The site on FAD assembly factor SdhE, from Gammaproteobacteria, poses a mixed chemical problem. Its helices and C-terminal tail present aliphatic and aromatic side chains next to carboxylates and amides, so a binder has to cover nonpolar surface without leaving polar groups unpaired. The binder here is a 116-residue nanobody, numbered sequentially along its chain rather than by an antibody scheme. All structures and outcomes are computed predictions, with no laboratory measurement behind them.

Target sequence: MEKSLLVKQLNFKARRGMKETSRIVRNLLDQIEDMSDEDLLELKKFIDLDDQKMFDYIFKHREIFFKDFSKLKKYFII

Starting binder sequence: QVQLVESGGGLVQPGGRLRLSCAASGFNVEYYRRQWYRQSPGTERELVAAIGRKGSRTDYGDSVKGRFTISRDNAKTTVYLEMNSLKPEDTATYYCSAKGVLVTYWGRGTQVTVSS

Computed backbone of the complex, before any changes:
């Protein structure tokens, strides 16, 4: 898939049913030009999660999230 | 504690130059996109410049393209804004920010005034 088409598809998916997941996805997409192709593939898998699972990964089970989405960990470090 | 501290602001004549600095502490700065915003009274904050965490990707507001340059020195945890050919319209409070996925940090701002 061409990177430009993937970026358009991911931007469309930033519209979510929860404020929390919408913000997380938008903020990840703000960093998309710094992402490698490997990062982008994991980003797509992450954005394809339903809202509840995404919320649970980020706010309840972050260590499991970092193991399952190791390429994305660097974007969530505080 | 997290801190972003701007410096380098001041009064300068039209056509002049200033260099703003933003020193960061209390968080892992290399994983944040760094930005300069500005705001005049009665207006919304507007993006001036942004730089990606790798330092090679930059973006600029239309009104400052070609005159301002953003850079970062991750070893010093510092972001710079080189401001050339300053105009009265550039008068504003300049804020730096560090934008992560979960949180955005803001500095308190530094005043830039461009006036005869």
């Amino acid at each position: 898939m061409e990177k430009s088409l993937l970026v358009k598809q991911l931007n469309f998916k930033a519209r979510r049913g929860m404020k929390e997941t919408s913000r997380i996805v938008r903020n990840l997409l703000d960093q998309i030009e710094d992402m490698s192709d490997e990062d982008l593939l994991e980003l797509k898998k992450f954005i394809d999660l339903d809202d509840q699972k995404m919320f649970d990964y980020i706010f309840k089970h972050r260590e499991i999230f970092f193991k399952d989405f190791s390429k994305l960990k660097k974007y969530f470090i505080i | 504690q997290v801190q972003l501290v701007e410096s380098g602001g001041g009064l300068v004549q039209p056509g002049g130059r200033l260099r703003l600095s933003c020193a960061a502490s209390g968080f892992n700065v290399e994983y944040y996109r760094r930005q300069w915003y500005r705001q005049s009274p009665g207006t919304e904050r507007e993006l001036v410049a942004a730089i990606g965490r790798k330092g090679s990707r930059t973006d600029y507001g239309d009104s400052v393209k070609g005159r301002f340059t953003i850079s970062r020195d991750n070893a010093k945890t510092t972001v710079y804004l080189e401001m050339n050919s300053l105009k009265p319209e550039d008068t504003a409070t300049y804020y730096c920010s560090a934008k992560g996925v979960l949180v955005t940090y803001w500095g308190r701002g530094t005043q830039v005034t461009v006036s005869s």

The first design changes Val101 to Phe in the binder's CDR3. The valine sits among target Ile24, Asn27, Leu28, Tyr75 and Phe76, and its backbone hydrogen-bonds to Asn27. With this edit in place, the binder is predicted to bind far worse than the starting design. The model finds no reliable placement for it, possibly because the ring is too large for this mostly hydrophobic pocket.

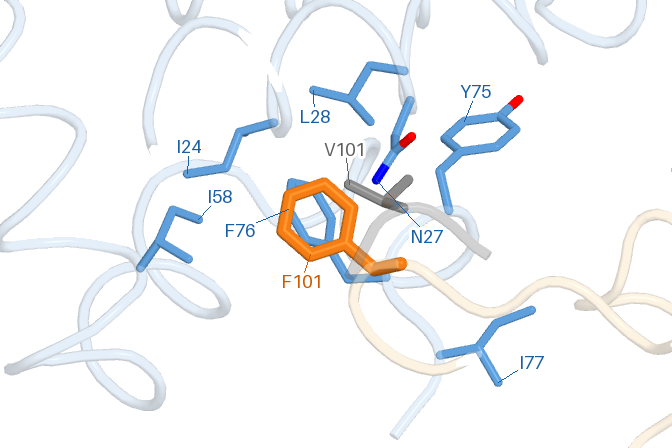
Val101 to Phe near target Ile24, Leu28, Tyr75 and Phe76, with the old side chain gray, the new one orange and target residues blue. Each close-up shows one of several predicted models, with close polar atoms joined by dashes; the text counts only contacts that most of the models share.

The next edit is Gly52 to Glu in CDR2, where the glycine only grazes target Asp34. For this variant, predicted binding deteriorates sharply, and the complex is poorly defined. A carboxylate would probably be repelled by target Asp30 and Asp34, and there may be little room for any side chain.

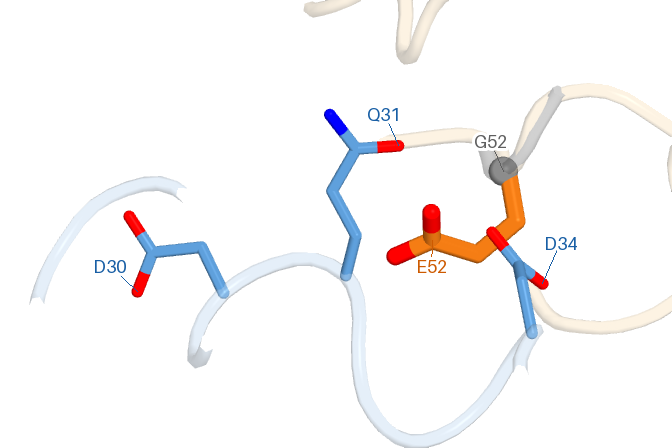
Gly52 to Glu, laid onto the earlier design's pose, near target Asp30, Gln31 and Asp34.

In CDR1, Tyr31 to Asn replaces a residue that rests against target Lys74 and Ile77. Modeling suggests a large loss of affinity and yields no dependable binding mode. A short amide probably cannot cover the nonpolar parts of these side chains as a ring does.

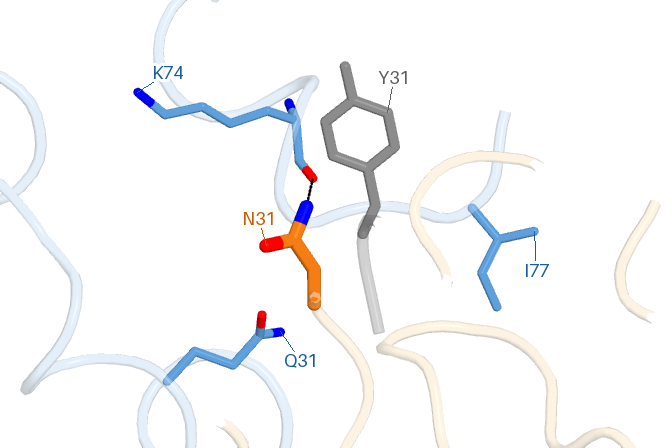
Tyr31 to Asn near target Gln31, Lys74 and Ile77.

Asn28 to Pro alters a CDR1 residue that lies against target Ile77. Relative to the best design so far, still the starting one, predicted binding improves. The proline touches both Ile77 and Ile78. Its nonpolar ring likely suits this tail better than an amide, and it may also stiffen the loop. Pro28 is carried forward.

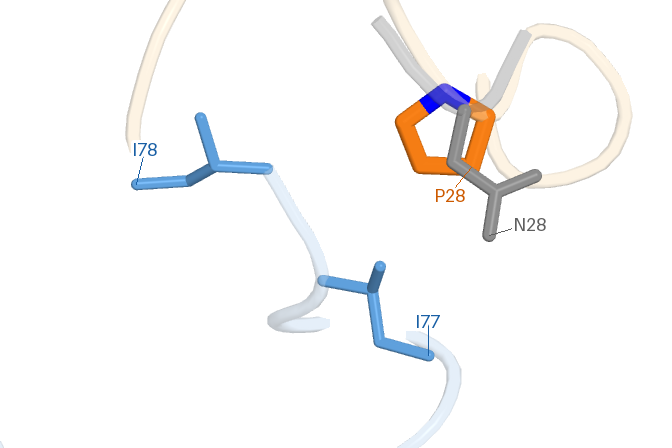
Asn28 to Pro beside target Ile77 and Ile78.

Ser56 to Phe changes a CDR2 residue in marginal contact with target Asp34. The binder bearing this edit underperforms the best design so far in predicted binding. The phenylalanine makes no lasting contact with the target, and binder Pro28 loses touch with Ile78. The ring appears to add bulk without finding a partner, and Ser56 stays.

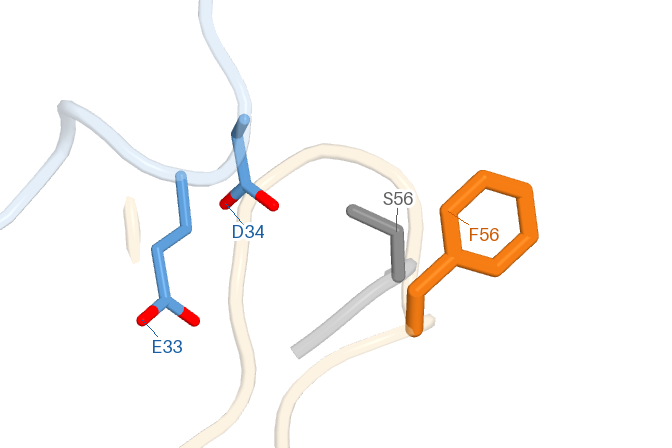
Ser56 to Phe near target Glu33 and Asp34.

Arg53 to Trp, also in CDR2, replaces a residue that lies against target Asp34 and Tyr75 and hydrogen-bonds to Asp34 through its backbone. The edit rates as a gain for predicted binding. Tryptophan keeps these contacts, while backbone hydrogen bonds appear from binder Tyr31 to target Gln31 and from binder Leu102 to target Arg23. Binder Tyr31 also leaves Ile77. The rigid indole may fit against Tyr75 better than a flexible arginine and settle the neighboring loops. Trp53 is carried forward with Pro28.

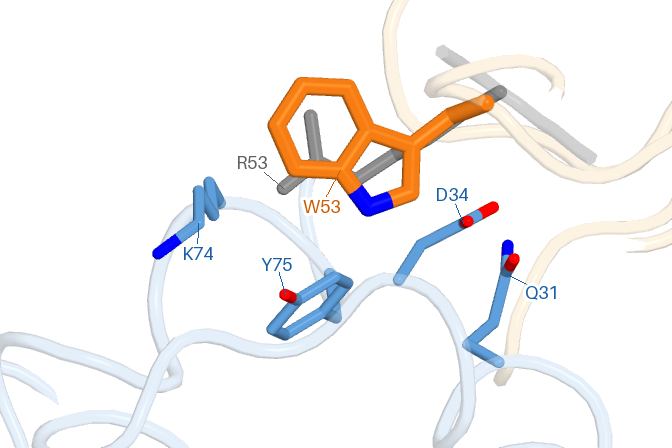
Arg53 to Trp among target Gln31, Asp34, Lys74 and Tyr75.

Tyr32 to Gln edits the CDR1 residue that hydrogen-bonds to the backbone of target Ile77. With glutamine in place, the binder is expected to bind much worse. The amide bonds to the backbone of Lys74 instead and touches Ile78, and binder Phe27 meets Ile77. However, binder Tyr31 and Ser56 lose their hydrogen bonds to Gln31 and Asp34, and binder Leu102 loses contact with Ile78. The tyrosine's reach and shape probably help keep the wider interface aligned.

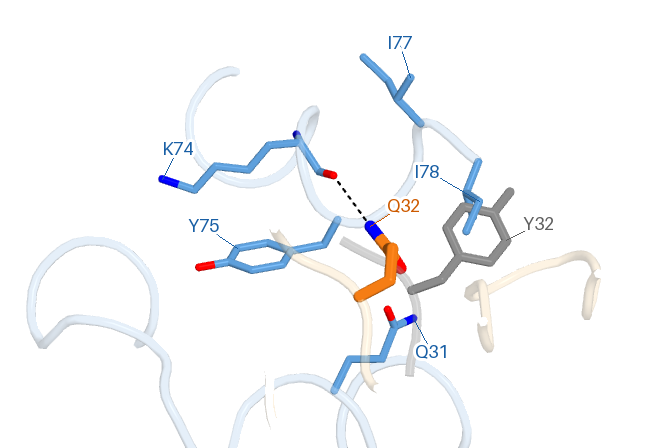
Tyr32 to Gln near target Lys74, Tyr75, Ile77 and Ile78.

Lys54 to Val changes a CDR2 residue that leans on target Asp34 and bonds to it through the backbone. For this variant, computed binding falls steeply, and no convincing complex emerges. Valine removes a positive charge beside an acidic residue, and its branching may disfavor the loop shape that the backbone bond requires.

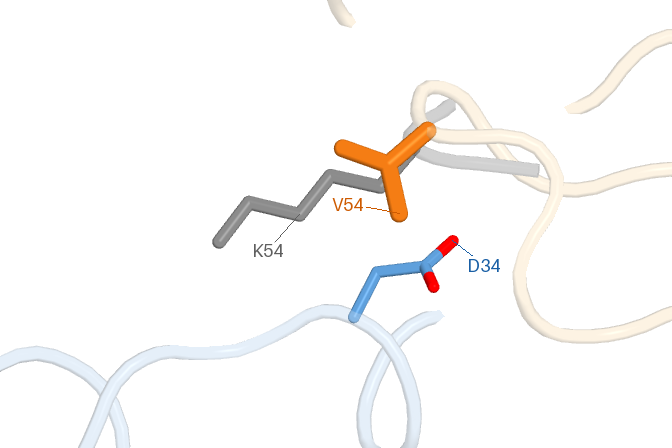
Lys54 to Val, laid onto the earlier design's pose, beside target Asp34.

Tyr32 to Arg returns to the binder's hydrogen bond with the backbone of target Ile77. Modeling suggests that the binder loses much of its affinity, and its placement becomes uncertain. Arginine and glutamine can both donate hydrogen bonds, so that ability alone seems insufficient without the rigid aromatic ring.

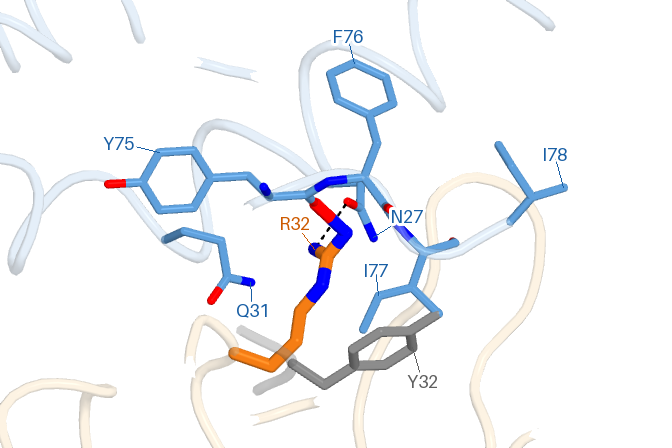
Tyr32 to Arg near target Gln31, Tyr75, Phe76, Ile77 and Ile78.

Arg33 to His alters a CDR1 residue that just brushes target Asp30 and Gln31. Relative to the best design so far, predicted binding is far poorer, with no well-defined complex. Such light contact does not explain the size of the effect, although the arginine's charge may complement the acidic surface from a distance.

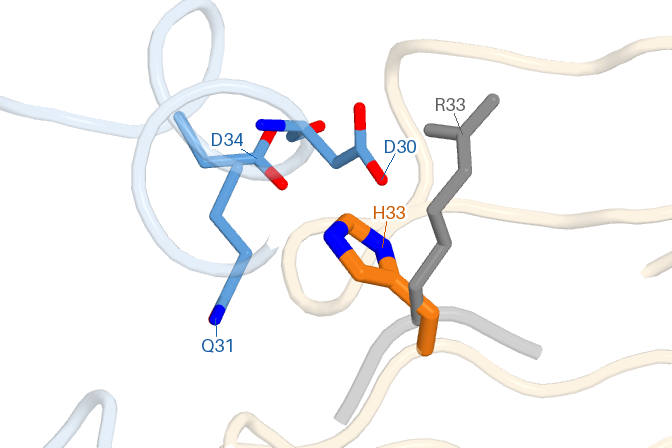
Arg33 to His near target Asp30, Gln31 and Asp34.

In CDR3, Val103 to Pro replaces a residue that rests on target Ile78. The binder bearing it falls far behind the best design so far in predicted binding and has no trustworthy orientation. Proline removes a backbone NH and restricts the chain, which may distort the stretch carrying binder Val101 and Leu102.

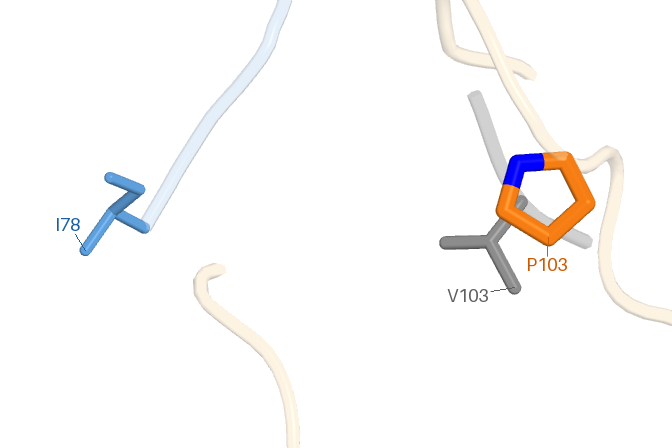
Val103 to Pro beside target Ile78.

Leu102 to Tyr edits the adjacent residue, which contacts target Ile24, Phe76 and Ile78 and forms a backbone hydrogen bond to Arg23. The edit rates as a heavy loss for predicted binding, and the model cannot position the binder reliably. A longer, flat side chain with a polar tip probably fits this nonpolar patch poorly.

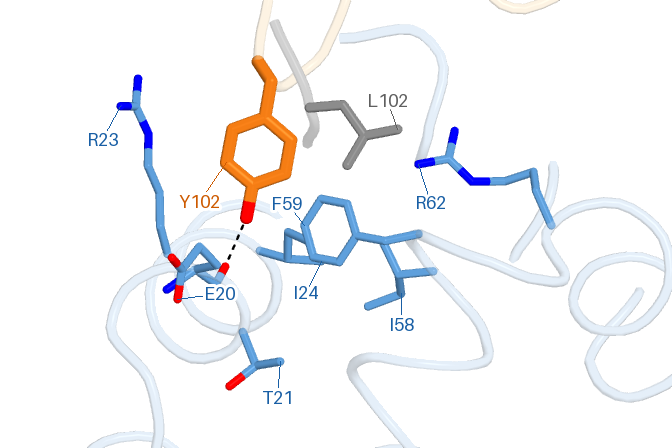
Leu102 to Tyr near target Arg23, Ile24, Ile58 and Arg62.

Val101 to Leu adds one carbon in the pocket formed by target Ile24, Asn27, Leu28, Tyr75 and Phe76. With leucine in place, the binder is predicted to bind far worse, and its position is unresolved. Because the side chain remains aliphatic, the likely cause is its greater length or different branching.

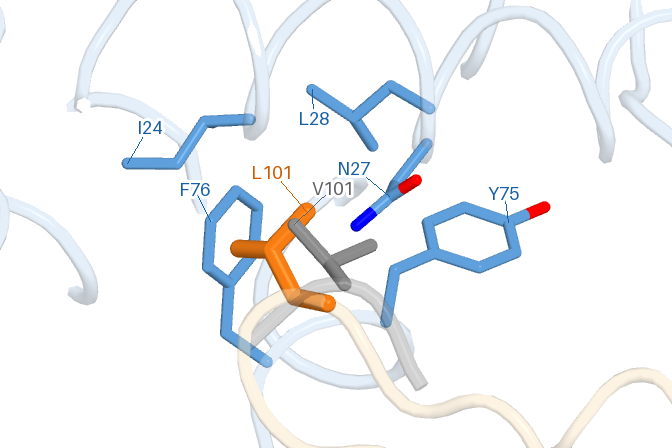
Val101 to Leu, laid onto the earlier design's pose, among target Ile24, Asn27, Leu28, Tyr75 and Phe76.

Val101 to Tyr puts a phenol where the valine meets those same target residues. For this variant, binding probably deteriorates greatly, and the prediction gives no credible arrangement. As with phenylalanine, the ring likely exceeds the available space.

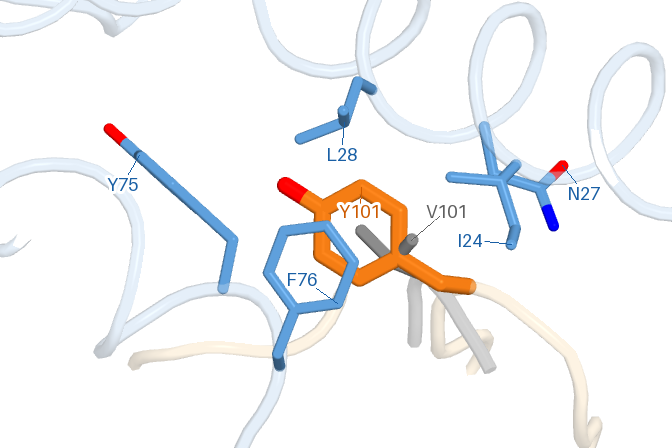
Val101 to Tyr, laid onto the earlier design's pose, among target Ile24, Asn27, Leu28, Tyr75 and Phe76.

Val101 to Gln introduces a flexible amide at the same pocket, where the valine's backbone bonds to target Asn27. Modeling suggests a large drop in affinity and again leaves the complex uncertain. Phenylalanine, leucine, tyrosine and glutamine differ in polarity but all extend farther than valine, which points to size and shape as the shared problem.

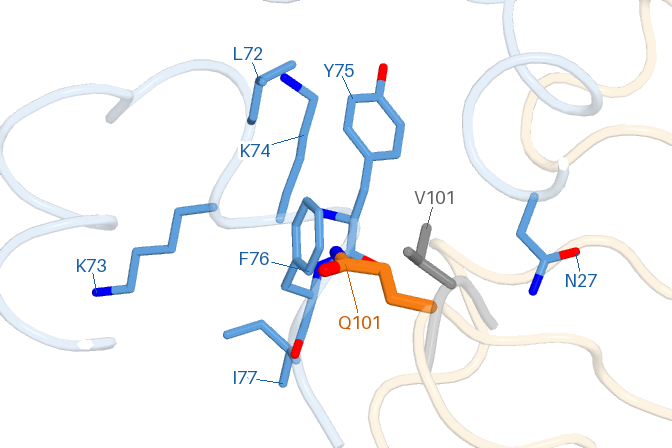
Val101 to Gln, laid onto the earlier design's pose, near target Asn27, Tyr75 and Phe76.

Tyr31 to Gln replaces a CDR1 residue that now lies against target Lys74 and Tyr75, with its backbone bonded to Gln31. Relative to the best design so far, computed binding declines steeply. The glutamine only skims Lys74 and Ile77. Binder Trp53 gains contact with Lys74, but binder Leu102 loses its bond to Arg23. Together with the asparagine result, this suggests that an amide cannot replace the ring's broad surface.

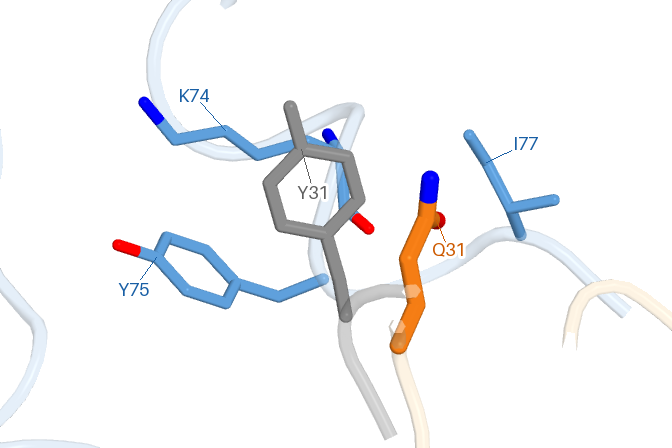
Tyr31 to Gln near target Lys74, Tyr75 and Ile77.

Ser56 to Phe is now made in the presence of Trp53, where the serine hydrogen-bonds to target Asp34. The binder bearing it outperforms the best design so far in predicted binding. Phe56 rests against Asp34 and bonds to it through the backbone, and the backbone of binder Gly55 also bonds to Asp34. Binder Trp53 trades its own backbone bond for side-chain hydrogen bonds to the Asp34 backbone and to Tyr75. The same edit lowered predicted binding beside Arg53, so its benefit appears to depend on Trp53, perhaps because the two rings together favor a loop shape that wraps Asp34. Phe56 is kept.

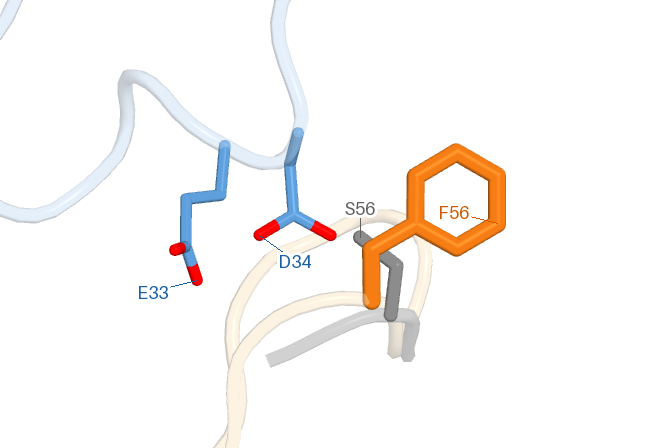
Ser56 to Phe near target Glu33 and Asp34.

The best design overall combines Asn28 to Pro, Arg53 to Trp and Ser56 to Phe. It is predicted to bind far better than the starting design, although the modeled interface is only moderately certain.

Final binder sequence: QVQLVESGGGLVQPGGRLRLSCAASGFPVEYYRRQWYRQSPGTERELVAAIGWKGFRTDYGDSVKGRFTISRDNAKTTVYLEMNSLKPEDTATYYCSAKGVLVTYWGRGTQVTVSS

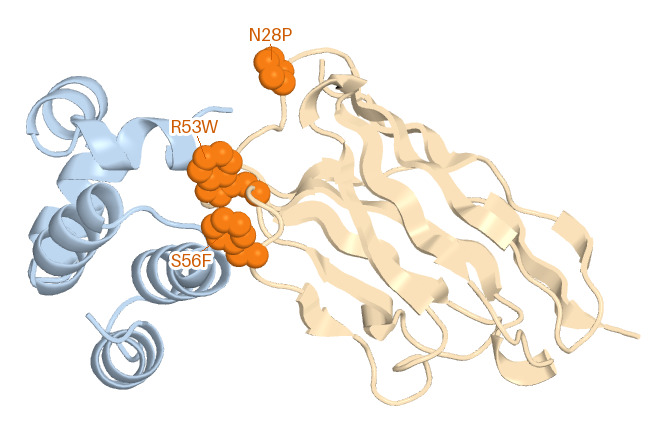
The whole final complex, with the target pale blue, the binder pale orange and the side chains that differ from the start as orange spheres.

The predictions favor a binder that meets the hydrophobic surface of this target with compact aliphatic residues in CDR3. Valine is preferred at binder position 101, among target Ile24, Leu28, Tyr75 and Phe76, with Leu102 and Val103 extending the contact to Ile78. In CDR1, tyrosines are favored at position 31, against target Lys74, and at position 32, bonded to the Ile77 backbone. Proline is favored at position 28, although it has no steady target contact in the final model.

On the acidic side, the predictions favor a CDR2 that surrounds target Asp34 with backbone hydrogen bonds, with Gly52 and Lys54 retained, tryptophan at 53, and phenylalanine at 56 only alongside that tryptophan. Binder Arg33 is best kept as well. Binder Arg57 and Lys99 form modeled salt bridges to target Glu33 and Asp30, though no edit tests them. The changes to avoid, by these predictions, are longer side chains at 101, tyrosine at 102, proline at 103, nonaromatic polar replacements for Tyr31 or Tyr32, and added negative or lost positive charge near target Asp30 and Asp34, with position 53 the exception that tolerates losing its charge.